Scientist: The target is a phage tail terminator family protein from Allisonella: MINTILQGVVDALYSLYGGAIPIYTSQQKQGFEAPCFFVEFIDSQLIPELKGHYVRNLSFQISYITTFDEGDSVDYKDLYAQLAPLELGLETLKLRTGDIIRGEDISSTIDEALHIHITYPDRFYIPPTKGAFMETLKQSQHVKED

The starting antibody Fv, numbered sequentially along its heavy (H:) and light (L:) chains, is: VH: QVQLQQSGPGLVKPSGTLSLTCAVSGAPMKRLQYWSWVRQSPGRGLEWIGGILLGGSTYYSPSLKSRVTMSVDQPKNQFSLHLTSVTAADTAVYYCARLGYEESYWGQGTLVTVSS VL: DIQLTQSPSSLSVSVGDRVTITCRASQAINNLLAWYQQKPGKAPKLLLYAADLLQSGVPSRFSGSGSGTDFTLTISSLQPEDFATYYCQHIGRYVFFGGGTKVEIK

Predicted complex (target, then binder):
Amino acid sequence: MINTILQGVVDALYSLYGGAIPIYTSQQKQGFEAPCFFVEFIDSQLIPELKGHYVRNLSFQISYITTFDEGDSVDYKDLYAQLAPLELGLETLKLRTGDIIRGEDISSTIDEALHIHITYPDRFYIPPTKGAFMETLKQSQHVKED
Amino acid sequence: QVQLQQSGPGLVKPSGTLSLTCAVSGAPMKRLQYWSWVRQSPGRGLEWIGGILLGGSTYYSPSLKSRVTMSVDQPKNQFSLHLTSVTAADTAVYYCARLGYEESYWGQGTLVTVSS
Amino acid sequence: DIQLTQSPSSLSVSVGDRVTITCRASQAINNLLAWYQQKPGKAPKLLLYAADLLQSGVPSRFSGSGSGTDFTLTISSLQPEDFATYYCQHIGRYVFFGGGTKVEIK
């Protein structure tokens, strides 16, 4: 699930920018080469809804690192130029499962890199535990008579 | 539609410099596109020479990097290949290309012969 | 450095035959492998990308499989227009091609 969405983000970045720009999925890697992307899973928020329905909000950050210019300054014009293509290109993911998912709460910040924060919902259903409770009652009442 | 048109001499003397230019039409060259040269000889098949990540670094095949340079002229929407100290082994059809993940665009090819 | 080893180097086959071409990478390349078709005097044409996804307009008789290091291109029933040379390719910062497989009429 998390890995499925992570792969969907990676695939979307390849579709947007081709294979020549490295994509790293680990923050602890040293010695990266710019320009590049970092894709990071941030957190999970599980929200119960009515009658066994759930939404799991899975948040990711995609960071774009640009090259430095000759003065060792960050190329802010490049960061600004990539903001809209990244936000729009990552809004909808076609997962390798065939499913299409749509990102929510899309926001961007720029420090020395461009950071895109996106939440992808995973909706699912778990039957209510009423059945398990009734099975326990049946077991405890086995000896009783009418 | 993106189209690539190659130009440059088809005959180069040994120890000389092979120089080719690729003119791009249909769209401007954009940052983070990967613009490459590839060559093909009968004994070697397709061989990638190098590529320019526009706005980023230029990468050369390790086997050729001591003799190859590439450049881009963004105002003219063109990029170029220079290969020095050529020998008969450099005789090949040379292609310029924009290489991507799910699409690629190629020039028409230029046969370059290295001969006295 | 990544090396792509294609096999076989050539095939002599008939129309209607099933054709299988393999490509082995010297190290894992995930699914970042493409297949190209090239006819004489023409630039290579992209057939498949991401190991198994067909490029637009490519007939469904072409299919691909594999991930990691071992990849396969299959033509389920060869047609007259499929006689060509086929190359596997990996793209990253550096680009690597396999040695090619010439598919020719018996």

Colleague: Every structure and outcome here comes from computational prediction, not measurement.

Scientist: What happens in the first trial, H:Y34I with L:R93N?

Colleague: The modelled interface deteriorates sharply. Originally, H:Tyr34 packs against the target's Ala20, while L:Arg93 lies against Pro22 and forms a salt bridge with Glu33. The variant has no reliable pose. Losing either the ring or the charge could be responsible.

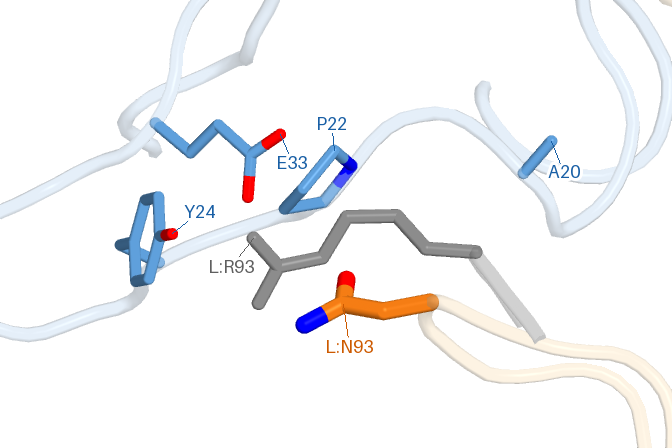
L:R93N overlaid on the earlier pose near Ala20, Pro22, Tyr24 and Glu33, with the old side chain gray, the new orange and target residues blue. The close-ups each come from a single predicted structure, whose polar contacts are dashed; some don't hold up in repeat predictions, and the text doesn't count them.

Scientist: And H:E102Q, in CDR-H3?

Colleague: Predicted affinity decreases. H:Glu102 hydrogen-bonds to the target's helical Ser15, and with glutamine the model cannot place the antibody confidently. The side chains are similar in size, so the charged carboxylate may be the better partner for that hydroxyl.

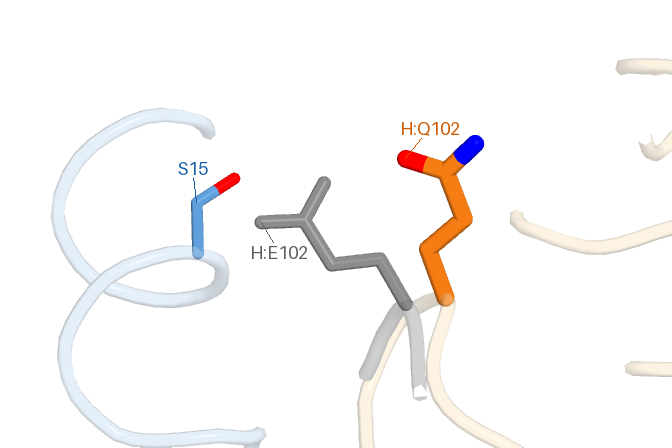
H:E102Q beside the target's Ser15.

Scientist: What about L:G92I, in CDR-L3?

Colleague: That is a far poorer predicted binder. L:Gly92 only grazes the target's Gly19 and Ala20, and no dependable pose emerges with isoleucine. A bulky, branched side chain may not fit so close to this target loop.

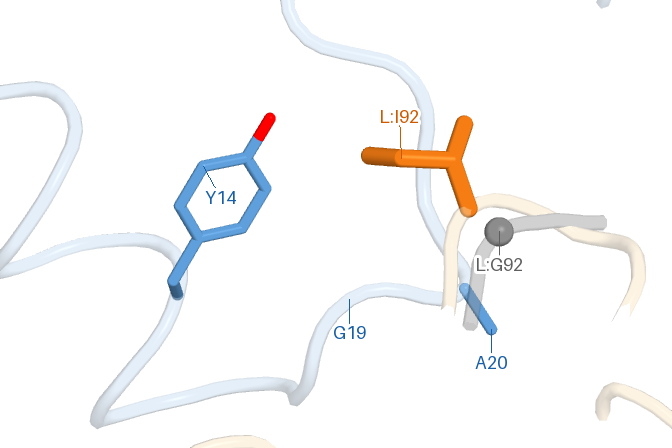
L:G92I near the target's Tyr14, Gly19 and Ala20.

Scientist: How does L:N31D fare?

Colleague: Predicted affinity is essentially unchanged, so the baseline stays. In CDR-L1, a hydrogen bond to the target's Arg96 becomes a salt bridge. Elsewhere, L:Arg93 gains a backbone hydrogen bond to Ala34, but H:Tyr59 loses Glu33 and H:Leu32 loses Pro35. These changes may cancel out.

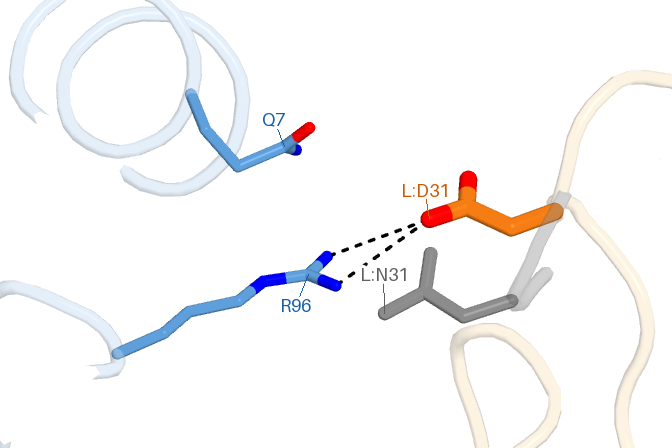
L:N31D with the target's Gln7 and Arg96.

Scientist: What do H:G56Y and L:Q55K do together?

Colleague: The modelled interface improves, and this pair enters the baseline. In CDR-H2, H:Gly56 merely brushed the target's Thr67. Tyrosine packs against Pro35 and Thr67 and hydrogen-bonds to Tyr64 and Asp78, although H:Tyr59 loses Glu33 and H:Leu32 loses Tyr64. Light-chain position 55 makes no consistent contact before or after. The new ring is the likelier cause, but neither mutation is tested alone.

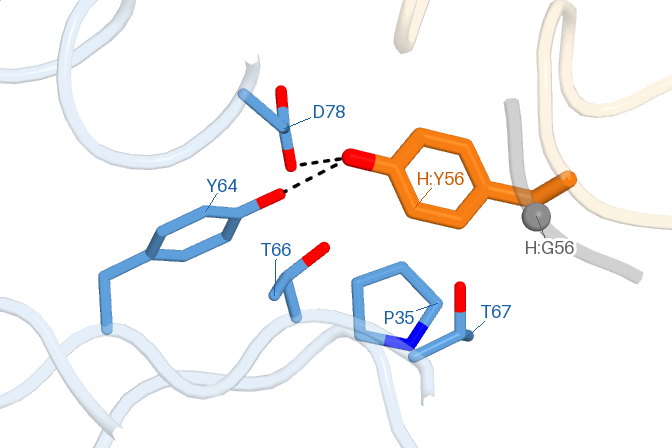
H:G56Y among the target's Pro35, Tyr64, Thr66, Thr67 and Asp78.

Scientist: And H:R31Q with H:L53F?

Colleague: The predicted effect is strongly negative, leaving no trustworthy pose. In the baseline, H:Arg31 of CDR-H1 forms salt bridges with the target's Asp75 and Asp78, and H:Leu53 of CDR-H2 rests on Ile21 and Pro35. Glutamine gives up the charge and phenylalanine may crowd the patch; their effects cannot be separated.

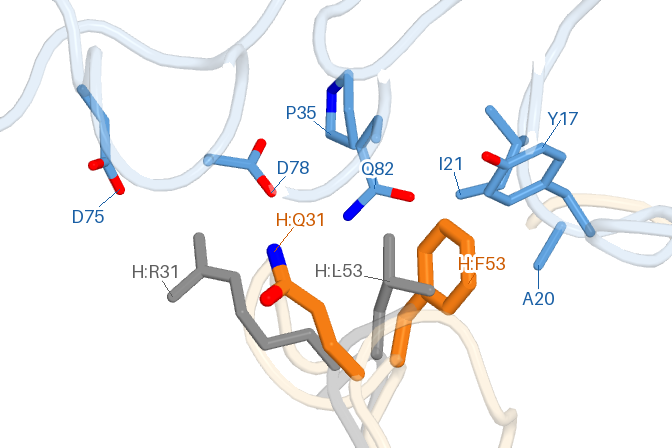
H:R31Q and H:L53F overlaid on the earlier pose, near target residues including Ile21, Pro35, Asp75 and Asp78.

Scientist: What about H:L53M alone?

Colleague: Predicted affinity decreases steeply, and the pose becomes uncertain. Methionine is also hydrophobic, but longer and unbranched. The target's Ile21 and Pro35 therefore seem to need leucine's shape as well as its nonpolar character.

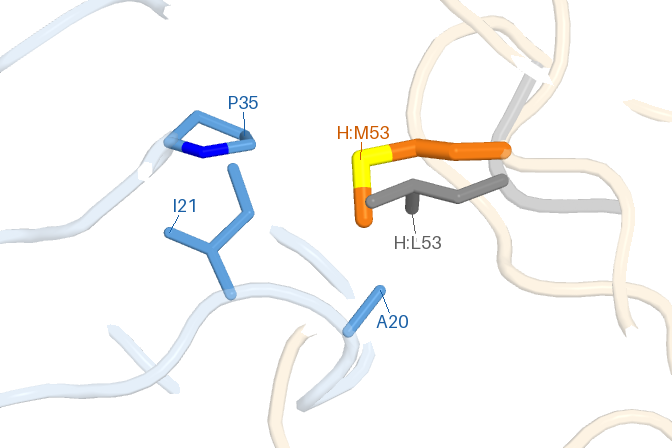
H:L53M beside the target's Ala20, Ile21 and Pro35.

Scientist: How does L:G92S turn out?

Colleague: It is a better predicted binder and becomes the baseline. Like glycine, serine hardly touches the target's Gly19 and Ala20. The differences lie elsewhere: H:Tyr101 now packs against and hydrogen-bonds to Asp11, and H:Leu32 regains Tyr64, while L:Arg93 leaves Pro22. Serine may steady CDR-L3 without isoleucine's bulk, though its own contacts don't explain the gain.

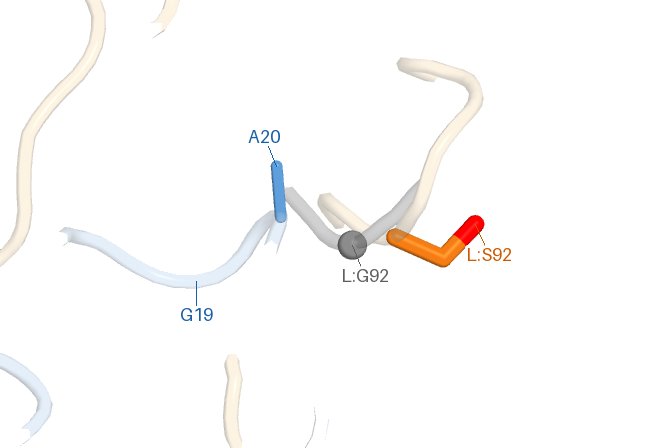
L:G92S next to the target's Gly19 and Ala20.

Scientist: What comes of H:Y56V with L:L53F?

Colleague: The predicted effect is about neutral, and neither mutation is kept. H:Val56 retains the target's Pro35 but loses Thr67, while L:Phe53 in CDR-L2 lies against Arg96 as leucine did. H:Tyr101 loses Asp11, and L:Arg93 gains a hydrogen bond to the Glu33 backbone. Both substitutions may be tolerated, or one may offset the other.

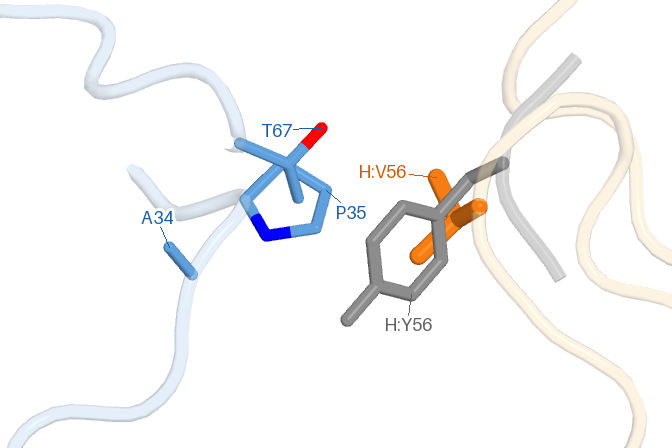
H:Y56V near the target's Ala34, Pro35 and Thr67.

Scientist: And H:Y101S, in CDR-H3?

Colleague: The modelled interface deteriorates badly. H:Tyr101 lies along the target's helix at Asp11, Tyr14 and Ser15, hydrogen-bonding to Asp11. Serine only skims Tyr14, Ser15 and Gly18, and light-chain contacts shift too. It keeps a hydroxyl but presumably lacks the ring's reach and surface.

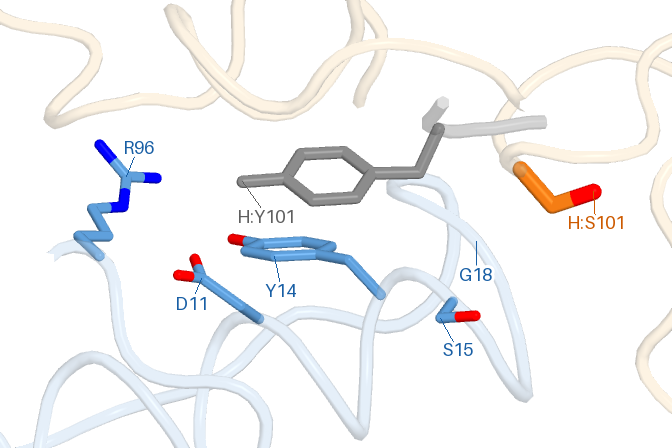
H:Y101S with the target's Asp11, Tyr14, Ser15, Gly18 and Arg96.

Scientist: What about H:L53Y with H:E102N?

Colleague: This is a much poorer predicted binder, with no credible pose. A large ring replaces the leucine on the target's Ile21 and Pro35, and a shorter, neutral side chain replaces the glutamate bonded to Ser15. Earlier single mutations suggest either could hurt.

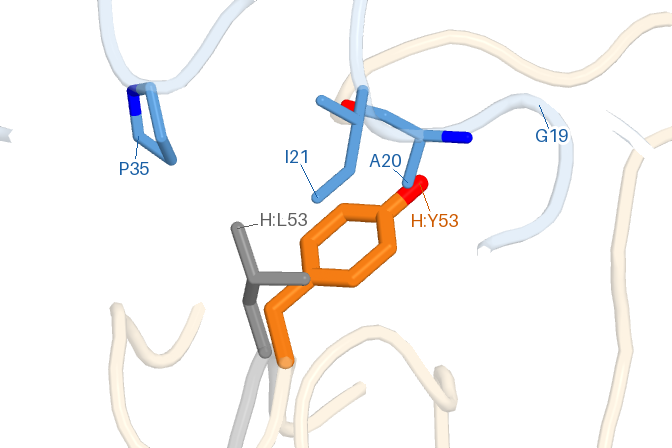
H:L53Y overlaid on the earlier pose, near the target's Gly19, Ala20, Ile21 and Pro35.

Scientist: And H:E102I combined with L:L32A?

Colleague: Predicted affinity decreases greatly, and the placement is unreliable. Isoleucine's side chain cannot hydrogen-bond to the target's Ser15, while alanine removes most of the CDR-L1 leucine that covered Tyr14 and Gly19. Both losses are plausible causes.

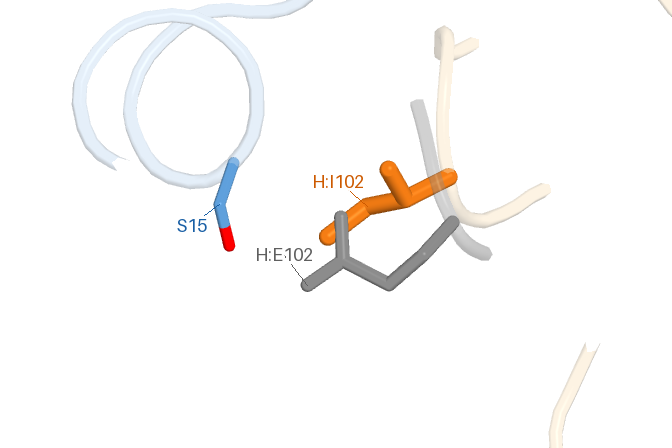
H:E102I overlaid on the earlier pose beside the target's Ser15.

Scientist: What does H:Y56F do?

Colleague: The predicted effect is positive, making this the baseline. Both rings pack against the target's Pro35 and Thr67. Tyrosine's earlier hydrogen bonds were already absent from the preceding baseline, so removing an unpaired hydroxyl may help, though the unchanged contacts cannot confirm that.

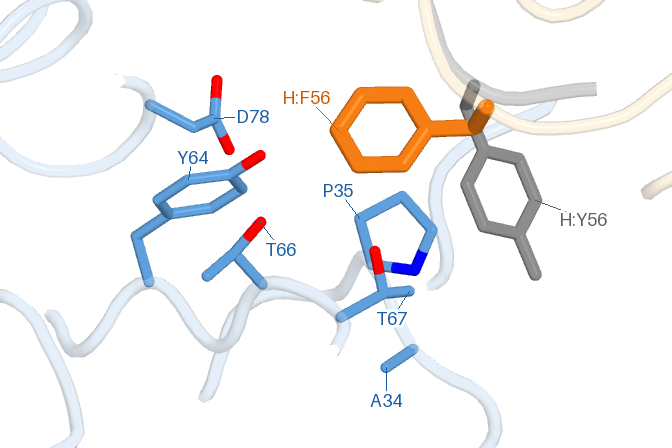
H:Y56F among the target's Ala34, Pro35, Tyr64, Thr66, Thr67 and Asp78.

Scientist: How about L:D52N, in CDR-L2?

Colleague: Predicted affinity holds roughly level, and the mutation is not adopted. Aspartate and asparagine each make only glancing contact with the target's Arg96, so this charge apparently contributes little.

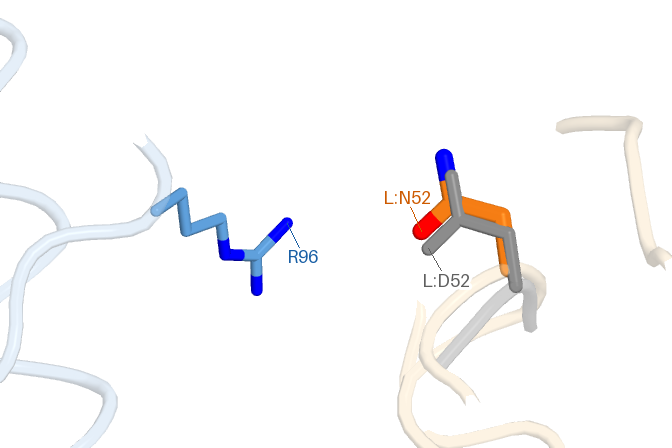
L:D52N near the target's Arg96.

Scientist: What does H:E102Q do on this baseline?

Colleague: The predicted effect is negative again. This time there is a pose to inspect: glutamine loses the hydrogen bond to the target's Ser15 and scarcely touches it. That supports a preference for the carboxylate.

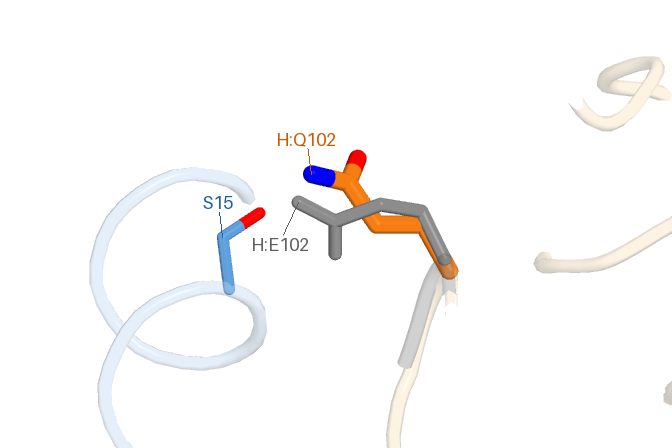
H:E102Q with the target's Ser15.

Scientist: And L:I91F, in CDR-L3?

Colleague: The modelled interface deteriorates. Isoleucine packs against the target's Gly19 and Ala20. Phenylalanine keeps those and reaches Gly18, while L:Arg93 gains packing on Ala20. The added contacts don't explain the decline; perhaps the ring fits this loop awkwardly.

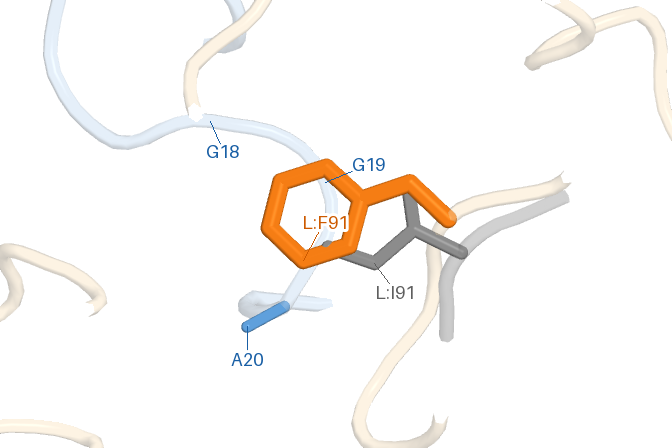
L:I91F against the target's Gly18, Gly19 and Ala20.

Scientist: What happens with H:Y101R?

Colleague: Predicted affinity decreases drastically, and no convincing pose remains. Arginine could in principle pair with the target's Asp11, but it gives up the ring lying against Tyr14 and Ser15. Together with the serine result, this suggests the helix prefers aromatic packing here.

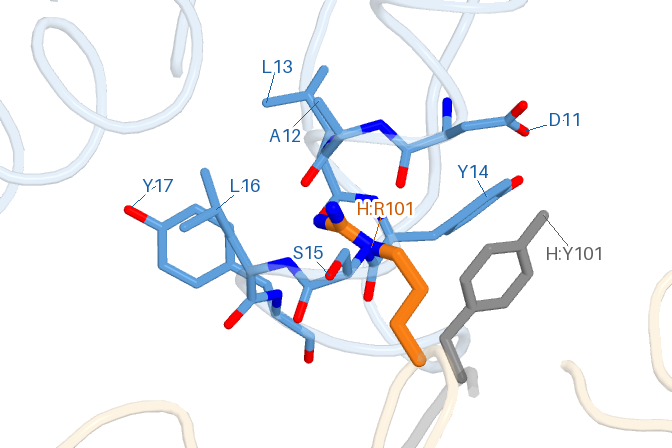
H:Y101R overlaid on the earlier pose, along the target's Asp11 through Tyr17.

Scientist: Which design is best overall?

Colleague: The one carrying H:G56F, L:Q55K and L:G92S. It is a far better predicted binder than the start, with a confidently modelled interface.

Its sequence is: VH: QVQLQQSGPGLVKPSGTLSLTCAVSGAPMKRLQYWSWVRQSPGRGLEWIGGILLGFSTYYSPSLKSRVTMSVDQPKNQFSLHLTSVTAADTAVYYCARLGYEESYWGQGTLVTVSS VL: DIQLTQSPSSLSVSVGDRVTITCRASQAINNLLAWYQQKPGKAPKLLLYAADLLKSGVPSRFSGSGSGTDFTLTISSLQPEDFATYYCQHISRYVFFGGGTKVEIK

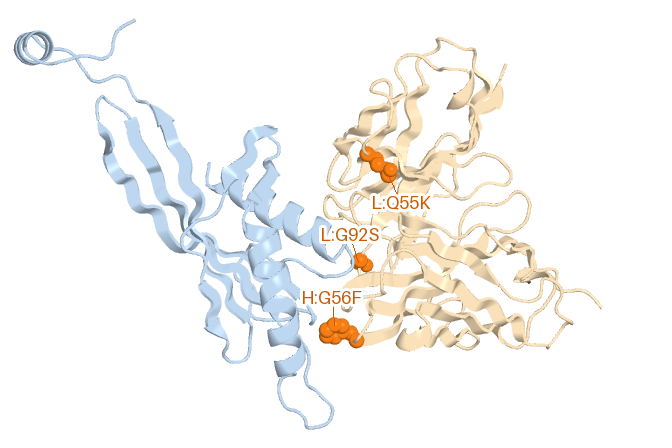
The final complex, with the target pale blue, the binder pale orange and side chains that differ from the start as orange spheres.

Scientist: So what does this target want from a binder?

Colleague: The predictions favor well-fitted nonpolar side chains around the target's Ile21 and Pro35: leucine at H:53, alongside H:Leu32, and phenylalanine at H:56 reaching to Thr67. Along the target's Asp11 to Ser15, they favor tyrosine at H:101 and glutamate at H:102. Against its Gly19 and Ala20, they prefer isoleucine at L:91 and a small serine at L:92.

The best model also keeps H:Arg31 paired with the target's Asp75 and Asp78, L:Arg93 with Glu33 and the nearby backbone, H:Tyr34 on Ala20 and L:Leu32 on Tyr14. H:Leu32 is never mutated and these four change only in pairs, so their individual importance is less certain. Charge changes near the target's Arg96 make little difference.

The predictions argue against reshaping H:Leu53, replacing the ring of H:Tyr101, neutralizing H:Glu102, or adding bulky side chains at L:91 and L:92.